# Antibody mutations around a helical arginine of a bacterial protein

An arginine stands out from the helices and loops of this site on a bacterial cytoplasmic protein, flanked by aromatic side chains and a glutamine. The binder was an antibody Fv. All structures and outcomes here were computed, and no affinity was measured.

Target: MEALFDPRDLLELAAARMPFGKYRGWLLIDLPEPYVVWFARQGFPEGKLGRMLQALYEIKANGLEALFDPLREPFRPHEKRR

Starting Fv: VH: EVQLVQSGAEVKKPGESLKISCQAFGYNFKRSPMEWIRQMPGQGLEWIGLIYTARSLINYNENFKGQATLSADKSSSTAYLQWSSLKASDTAMYFCARGNLSGTRGGGFAYWGQGTMVTVSS VL: DVVMTQTPLSLPVTPGEPASISCTSGQSLVNDGGNTPLHWYLQKPGQSPKLLIYKGSNRASGVPDRFSGSGSGTDFTLKISRVEAEDVGVYFCSQNLQPPETFGQGTKLEIK

Predicted complex (target, then binder):
Amino acid sequence: MEALFDPRDLLELAAARMPFGKYRGWLLIDLPEPYVVWFARQGFPEGKLGRMLQALYEIKANGLEALFDPLREPFRPHEKRR
Amino acid sequence: EVQLVQSGAEVKKPGESLKISCQAFGYNFKRSPMEWIRQMPGQGLEWIGLIYTARSLINYNENFKGQATLSADKSSSTAYLQWSSLKASDTAMYFCARGNLSGTRGGGFAYWGQGTMVTVSS
Amino acid sequence: DVVMTQTPLSLPVTPGEPASISCTSGQSLVNDGGNTPLHWYLQKPGQSPKLLIYKGSNRASGVPDRFSGSGSGTDFTLKISRVEAEDVGVYFCSQNLQPPETFGQGTKLEIK
Repeated sequence: MEALFDPRDLLELAAARMPFGKYRGWLLIDLPEPYVVWFARQGFPEGKLGRMLQALYEIKANGLEALFDPLREPFRPHEKRR
Repeated sequence: EVQLVQSGAEVKKPGESLKISCQAFGYNFKRSPMEWIRQMPGQGLEWIGLIYTARSLINYNENFKGQATLSADKSSSTAYLQWSSLKASDTAMYFCARGNLSGTRGGGFAYWGQGTMVTVSS
Repeated sequence: DVVMTQTPLSLPVTPGEPASISCTSGQSLVNDGGNTPLHWYLQKPGQSPKLLIYKGSNRASGVPDRFSGSGSGTDFTLKISRVEAEDVGVYFCSQNLQPPETFGQGTKLEIK
């Protein structure tokens, strides 16, 4: 992985949700890998979403999904689930 | 320079099996899926399937499930197509092609191997 | 499977004149991100296919500007503004909206 990861960019990616399509509302980091691969084959959209999806693709290709684990919001005993 | 180099032409008899190779140069082999397409004599292109070695993802055209097997060797950057129990109707030119990543050429097959002619005759 | 239908299947053209090839898909070709997963290839005699147009209207690197792609939804067109002798071969459209990827039957362009 040759791109610099700004910690703020990784945090933003881990919180972002898919704004459209058949997985609308899913966290980007939870998108099924076959979907991400086929979306990449077709071309990601222009702009910020496309850059985040490209970063997600690269992280998955390098087997680095564990980078997201500490960035997920844990369920707390007093917190309602969303 | 991206280049896909396929193994040489083969002449087979019905019932025999096939294994052809496609060696990739000039890019990170595991970053892009490798895909296989065949062309029977005359015209017409048929997608056989896709292998994405980074995540061990393989997706076959249903028409060839049970006949075609895709595999890859990451250490040699080589993809393989195997075909069991060949029939005369499997006579075709077999191509590998690089599955595109998003970017300047997203969506289409920008890079193709030179093709491997497979002739199946009694 | 998404069926791709090309017309005409044979296209004799006088050099210097325009040519047009139609490709119709069995369903709308728009992915979730708004891209059009429709591509055009030229296969010259004895060669592998070569990408001409990707995502409906984008010329691939090295493709002359006499080639253009247009259309949306289910109806797509490849145009050659002035056919040259080097343009002889078989033209294919293809879709990769969903597997299996599928191709049109091909249009053989020939010089009259």

Heavy- and light-chain residues carry the prefixes H: and L: and are numbered sequentially along each chain; unprefixed residues belong to the target. Initially, H:E35 and L:E101 formed salt bridges with the arginine, R41. Each design was built on the current lead and compared with it.

## 1. H:G107Q, L:N96T

H:G107 and L:N96 both hydrogen-bonded to the R41 backbone, and L:N96 also to Q42. The pair of mutations was predicted to be severely damaging. No reliable pose emerged; either larger or branched side chains may have disturbed this close backbone approach.

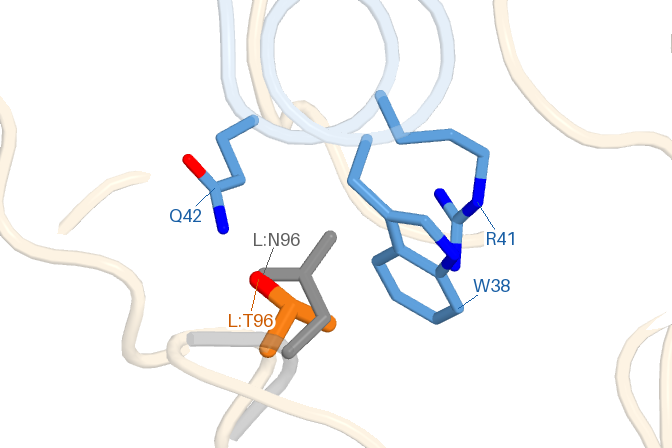
L:N96T overlaid on the earlier pose near W38, R41 and Q42, with the old side chain gray, the new one orange and target residues blue. These views use one predicted model apiece and draw its polar contacts as dashes; the discussion ignores those that don't recur across predictions.

## 2. H:R55K, L:D32E, L:G33F

H:R55 formed salt bridges with E33 and E65, L:D32 hydrogen-bonded to Y35 and the K22 backbone, and L:G33 grazed F20, F39 and P45.

This design outperformed the start in silico and became the current lead. Lysine and glutamate preserved those polar contacts, while L:F33 packed against M18, F20, F39, P45 and L53. Filling this hydrophobic patch probably helped, although no mutation was tested alone.

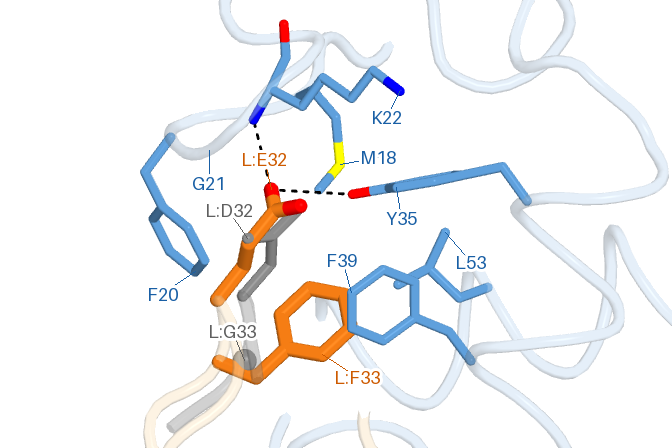
L:D32E and L:G33F with M18, F20, K22, Y35, F39 and L53.

## 3. L:E32R, L:N96A

L:E32 hydrogen-bonded to K22 and Y35, and L:N96 to R41 and Q42. The design ranked far worse and could not be placed confidently. Arginine reversed the charge near K22 and alanine removed a polar amide, so either could have been responsible.

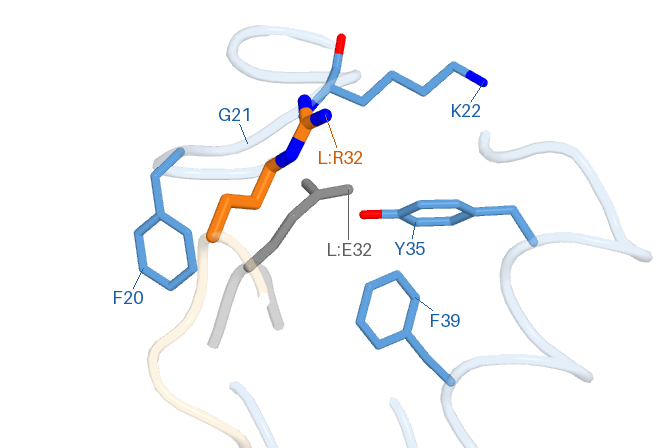
L:E32R overlaid on the earlier pose near F20, K22, Y35 and F39.

## 4. H:Y52F, H:G106E, L:E32F, L:Q98E

H:Y52 hydrogen-bonded to E33 and lay against V37, Y57 and A61, while L:E32 bonded to K22 and Y35. H:G106 and L:Q98 made only glancing contacts. These mutations were expected to reduce affinity sharply. Without a dependable pose, lost hydrogen bonds could not be distinguished from the effects of the new glutamates.

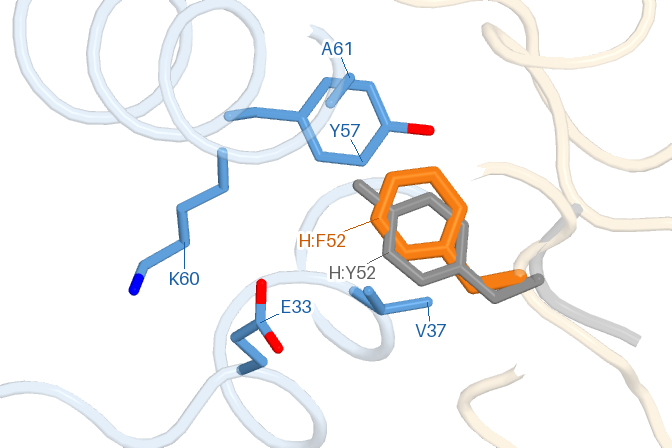
H:Y52F with E33, V37, Y57, K60 and A61.

## 5. H:Y52W, L:N35Q

H:Y52 sat among E33, V37, Y57 and A61, and L:N35 hydrogen-bonded to the G43 backbone. The mutations were predicted to stabilize the complex, and both were carried forward.

L:Q35 kept its bond. H:W52 gave up the bond to E33, made one to Y57 and extended its packing to K60. The broader indole plausibly covered this helical surface better, though its contribution was not isolated.

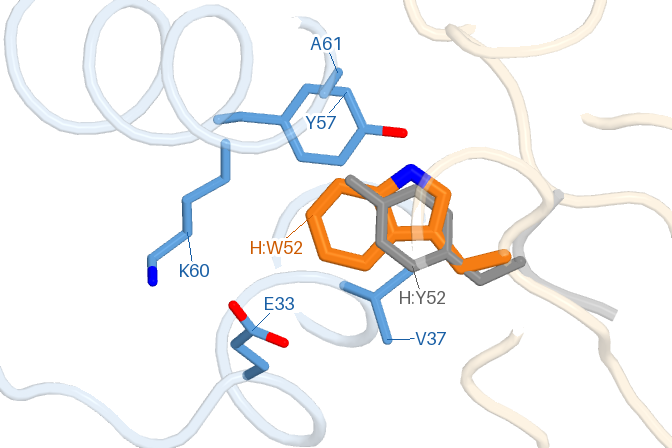
H:Y52W with E33, V37, Y57, K60 and A61.

## 6. H:K30Y, H:T104F, H:G107Q, L:P99L

H:K30 brushed A61 and N62, H:T104 contacted E46, H:G107 bonded to R41, and L:P99 rested on W38. The combination underperformed badly in silico, yielding no trustworthy pose. It shared H:G107Q with design 1, suggesting little room for a side chain there.

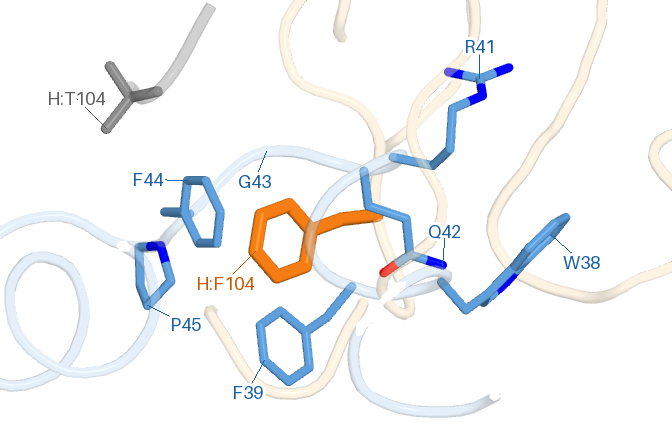
H:T104F overlaid on the earlier pose near R41, Q42, G43, F44 and P45.

## 7. H:P33I, H:G99R, H:S102P

H:P33 packed against V37, H:G99 skimmed R41, and H:S102 had no consistent partner. The mutations were predicted to be tolerated, leaving the current lead in place. H:I33 touched the target only lightly, and H:P102 reached F44, Y57 and Q54. Those new contacts may have offset the placement of H:R99 against the like-charged R41.

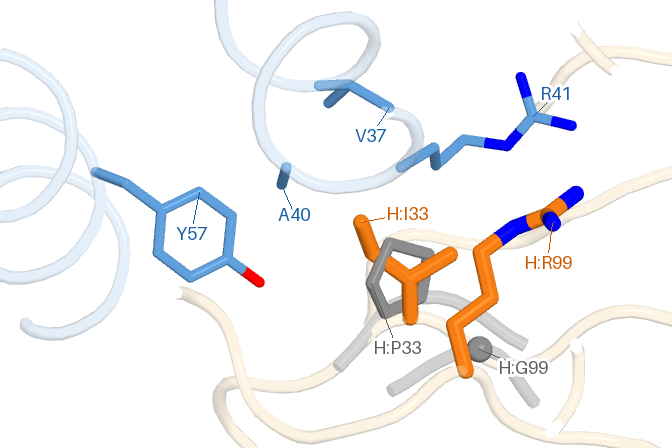
H:P33I and H:G99R with V37, A40, R41 and Y57.

## 8. H:P33S, H:K55H, H:G106R, H:G107D

H:P33 contacted V37, H:K55 paired with E33 and E65, and the two glycines lay beside R41. A large destabilization of the complex was predicted, and the pose was uncertain. Likely contributors were another side chain at H:107 and a shorter, mostly uncharged histidine facing the glutamates.

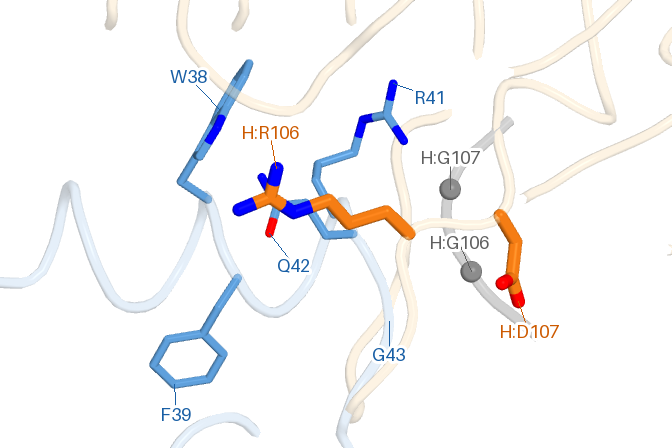
H:G106R and H:G107D overlaid on the earlier pose near R41, Q42 and G43.

## 9. H:G106D, H:G108V, L:N31F

Both glycines lightly touched R41, and L:N31 hydrogen-bonded to Q42. This design ranked much worse. L:F31 packed against F39 and Q42 but could not hydrogen-bond, while H:D106 and H:V108 added little contact. The lost polar bond or reduced CDR-H3 flexibility may explain the result.

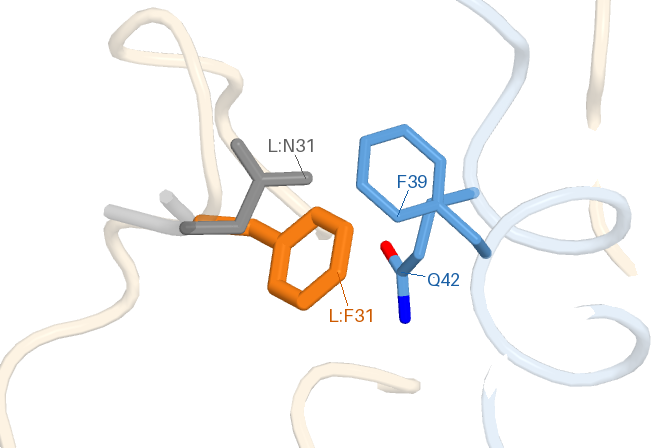
L:N31F with F39 and Q42.

## 10. H:T104N, L:E32S, L:N96L, L:Q98E

H:T104 contacted E46, L:E32 bonded to K22 and Y35, L:N96 bonded to R41 and Q42, and L:Q98 grazed W38 and Q42. The set was expected to reduce affinity.

H:N104 gained a hydrogen bond to E46, but L:S32 lost its bonds and L:E98 had no stable contact. L:L96 kept only the main-chain bond to Q42, suggesting that gripping the R41 backbone depended on the asparagine amide.

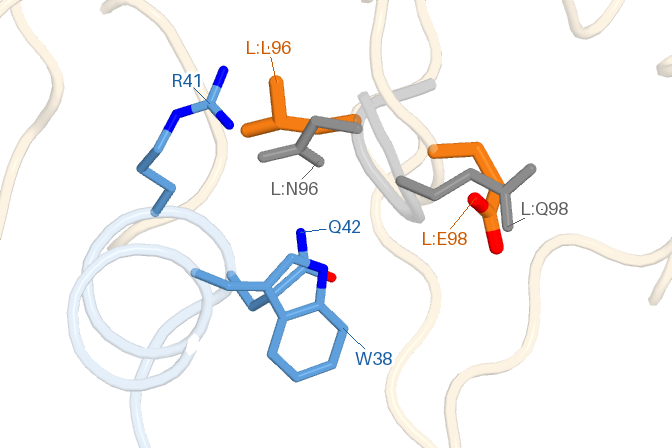
L:N96L and L:Q98E with W38, R41 and Q42.

## 11. H:P33I, H:T104K

H:P33 lay against V37, and H:T104 against E46. The ranking was essentially unchanged, and neither mutation was kept. H:I33 contacted both V37 and R41, whereas H:K104 formed no lasting contact despite carrying the opposite charge to E46. A modest gain and loss may have cancelled.

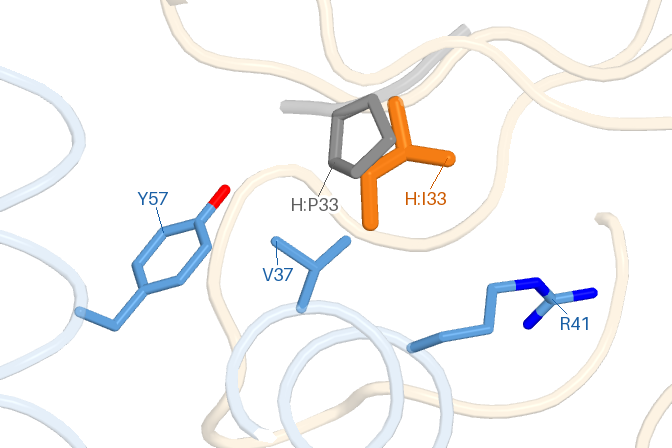
H:P33I with V37, R41 and Y57.

## 12. H:W52V, H:K55G, L:F33L

H:W52 covered V37, Y57, K60 and A61, H:K55 bridged E33 and E65, and L:F33 occupied the hydrophobic patch. The design underperformed in silico. Valine no longer reached Y57 or K60, glycine abolished the salt bridges, and leucine lost L53. The smaller side chains probably left the site underfilled.

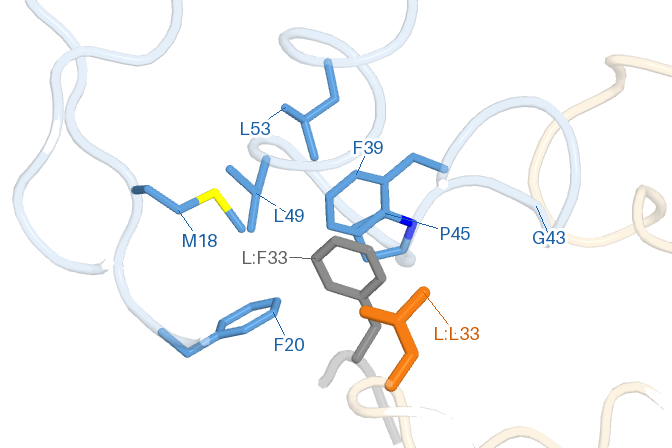
L:F33L with M18, F20, F39, P45 and L53.

## 13. H:A54G, H:K55V, H:G99L, L:Q98E

H:A54 packed against A61 and H:K55 paired with E33 and E65, while H:G99 and L:Q98 were marginal contacts. Predicted damage was extensive, with no credible pose. Removing the positive charge at H:55 was one plausible cause among several.

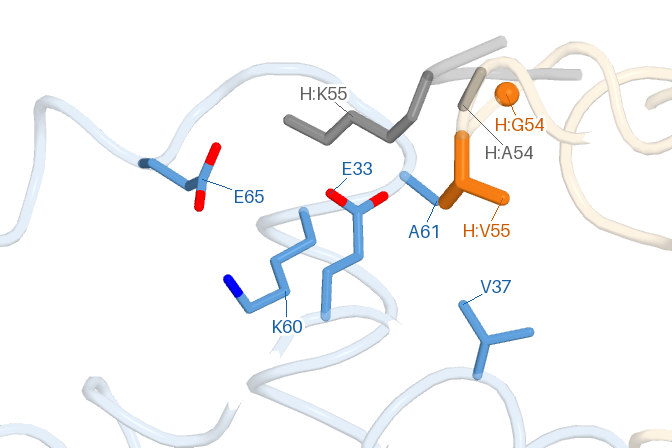
H:K55V and H:A54G with E33, K60, A61 and E65.

## 14. H:P33I, H:G106K, L:E32F, L:P37L

H:P33 contacted V37, H:G106 and L:P37 brushed Q42, and L:E32 bonded to K22 and Y35. The design ranked level with the current lead, which was retained.

H:I33 packed against V37, A40 and R41, L:F32 against F20 and G21, and L:L37 against Q42; H:K106 stayed peripheral. Added packing apparently compensated for the glutamate's hydrogen bonds, so L:E32F alone was unlikely to explain design 4.

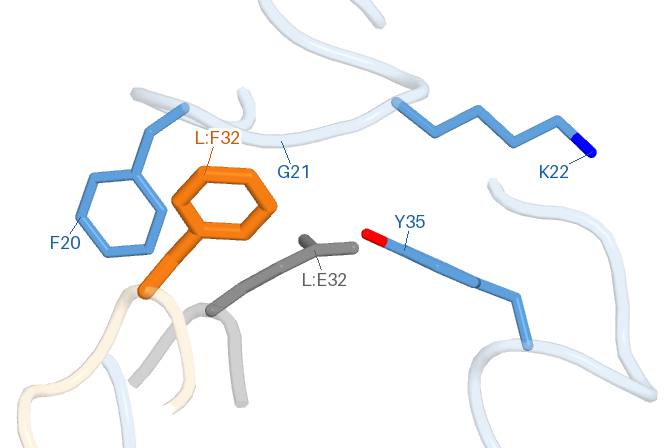
L:E32F with F20, G21, K22 and Y35.

## 15. H:L57I, H:G99L, L:N96K

H:L57 packed against E33 and P34, H:G99 skimmed R41, and L:N96 bonded to R41 and Q42. A steep reduction in affinity was expected.

H:I57 kept its contacts and H:L99 met R41. L:K96, however, replaced a hydrogen bond with a positive charge beside R41, and the backbone-to-backbone bond of H:G107 disappeared. Repulsion and crowding around the arginine were likely causes.

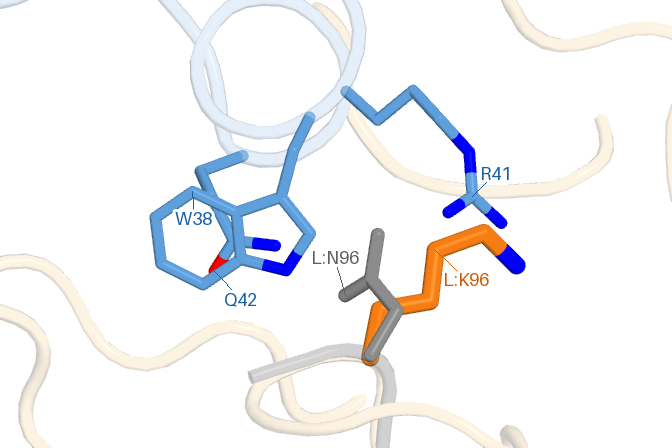
L:N96K with W38, R41 and Q42.

## 16. H:K55L, L:E32L

H:K55 paired with E33 and E65, and L:E32 bonded to K22 and Y35. The design ranked far worse and lacked a reliable pose. Because a hydrophobic residue at L:32 had been tolerated in design 14, the loss of lysine's charge was the stronger suspect.

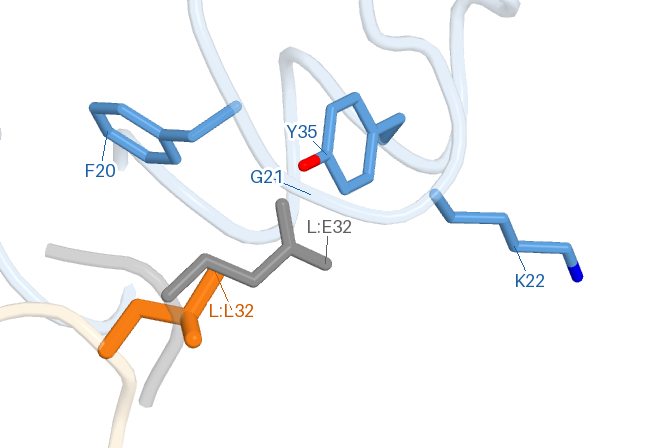
L:E32L with F20, G21, K22 and Y35.

## 17. H:P33I, H:T53I, H:L57Y, H:S102P

H:P33 contacted V37 and H:L57 contacted E33 and P34, while H:T53 and H:S102 had no regular partners. Together the mutations were predicted to be advantageous, and this design became the current lead.

H:I33 packed against R41 and H:Y57 against P34 and V37; H:P102 just reached E58, and H:I53 remained uninvolved. Better coverage of the helix may have helped, but the contacts did not single out a mutation.

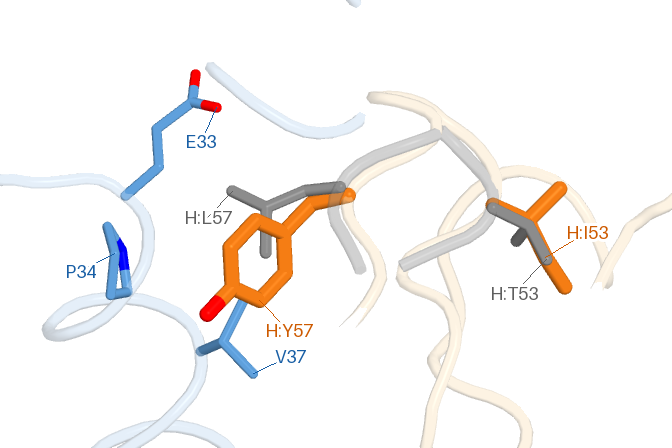
H:L57Y and H:T53I with E33, P34 and V37.

## 18. H:E35G, H:K55E

H:E35 formed a salt bridge with R41, and H:K55 with E33 and E65. The mutations were predicted to destabilize the complex greatly, and no pose could be trusted. Removing a countercharge for R41 and directing an acid toward other acids were both likely to be unfavorable.

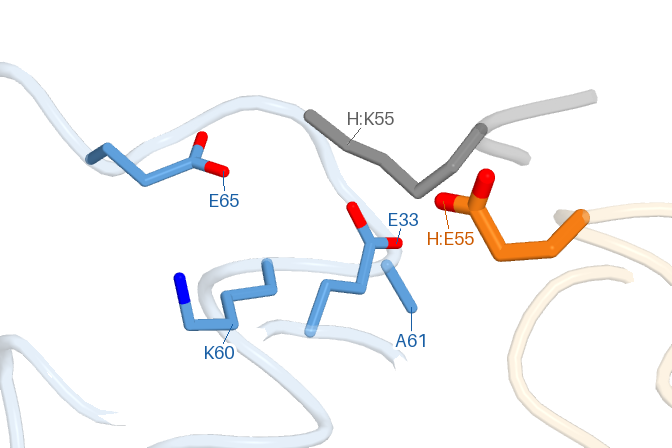
H:K55E with E33, K60, A61 and E65.

## The resulting design and the site's preferences

Design 17 was the best overall, ranking far better than the start, with a confidently predicted interface. It carried H:P33I, H:Y52W, H:T53I, H:R55K, H:L57Y, H:S102P, L:D32E, L:G33F and L:N35Q.

Final Fv: VH: EVQLVQSGAEVKKPGESLKISCQAFGYNFKRSIMEWIRQMPGQGLEWIGLIWIAKSYINYNENFKGQATLSADKSSSTAYLQWSSLKASDTAMYFCARGNLPGTRGGGFAYWGQGTMVTVSS VL: DVVMTQTPLSLPVTPGEPASISCTSGQSLVNEFGQTPLHWYLQKPGQSPKLLIYKGSNRASGVPDRFSGSGSGTDFTLKISRVEAEDVGVYFCSQNLQPPETFGQGTKLEIK

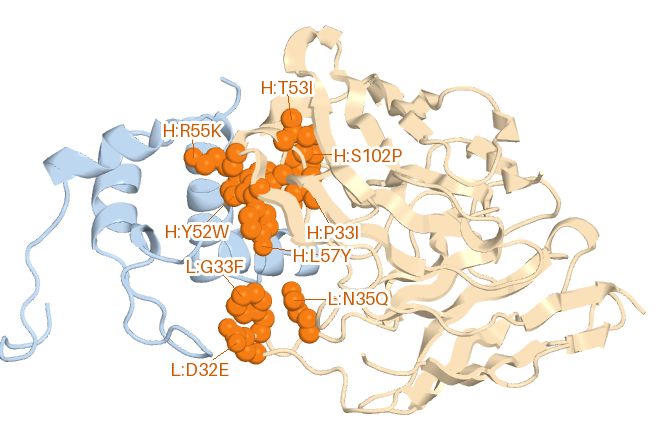
The final complex, with the target pale blue, the binder pale orange and side chains that differ from the start as orange spheres.

Although mutations were always tested in groups, the predictions favored complementary charges: acids at H:35 and L:101 for R41, and lysine or arginine at H:55 for E33 and E65. They also favored aromatic coverage, with tryptophan at H:52 against V37, Y57, K60 and A61, tyrosine at H:57 over P34 and V37, and phenylalanine at L:33 in the patch around F20, F39 and L53.

Near R41 and Q42, the favored residues were asparagine at L:31 and L:96 and glycine at H:107. H:33 and L:32 were more permissive, accepting isoleucine and phenylalanine, respectively. The predictions argued against neutralizing or reversing the charge at H:55, shrinking H:W52 and L:F33, adding a side chain at H:107, or replacing L:N96.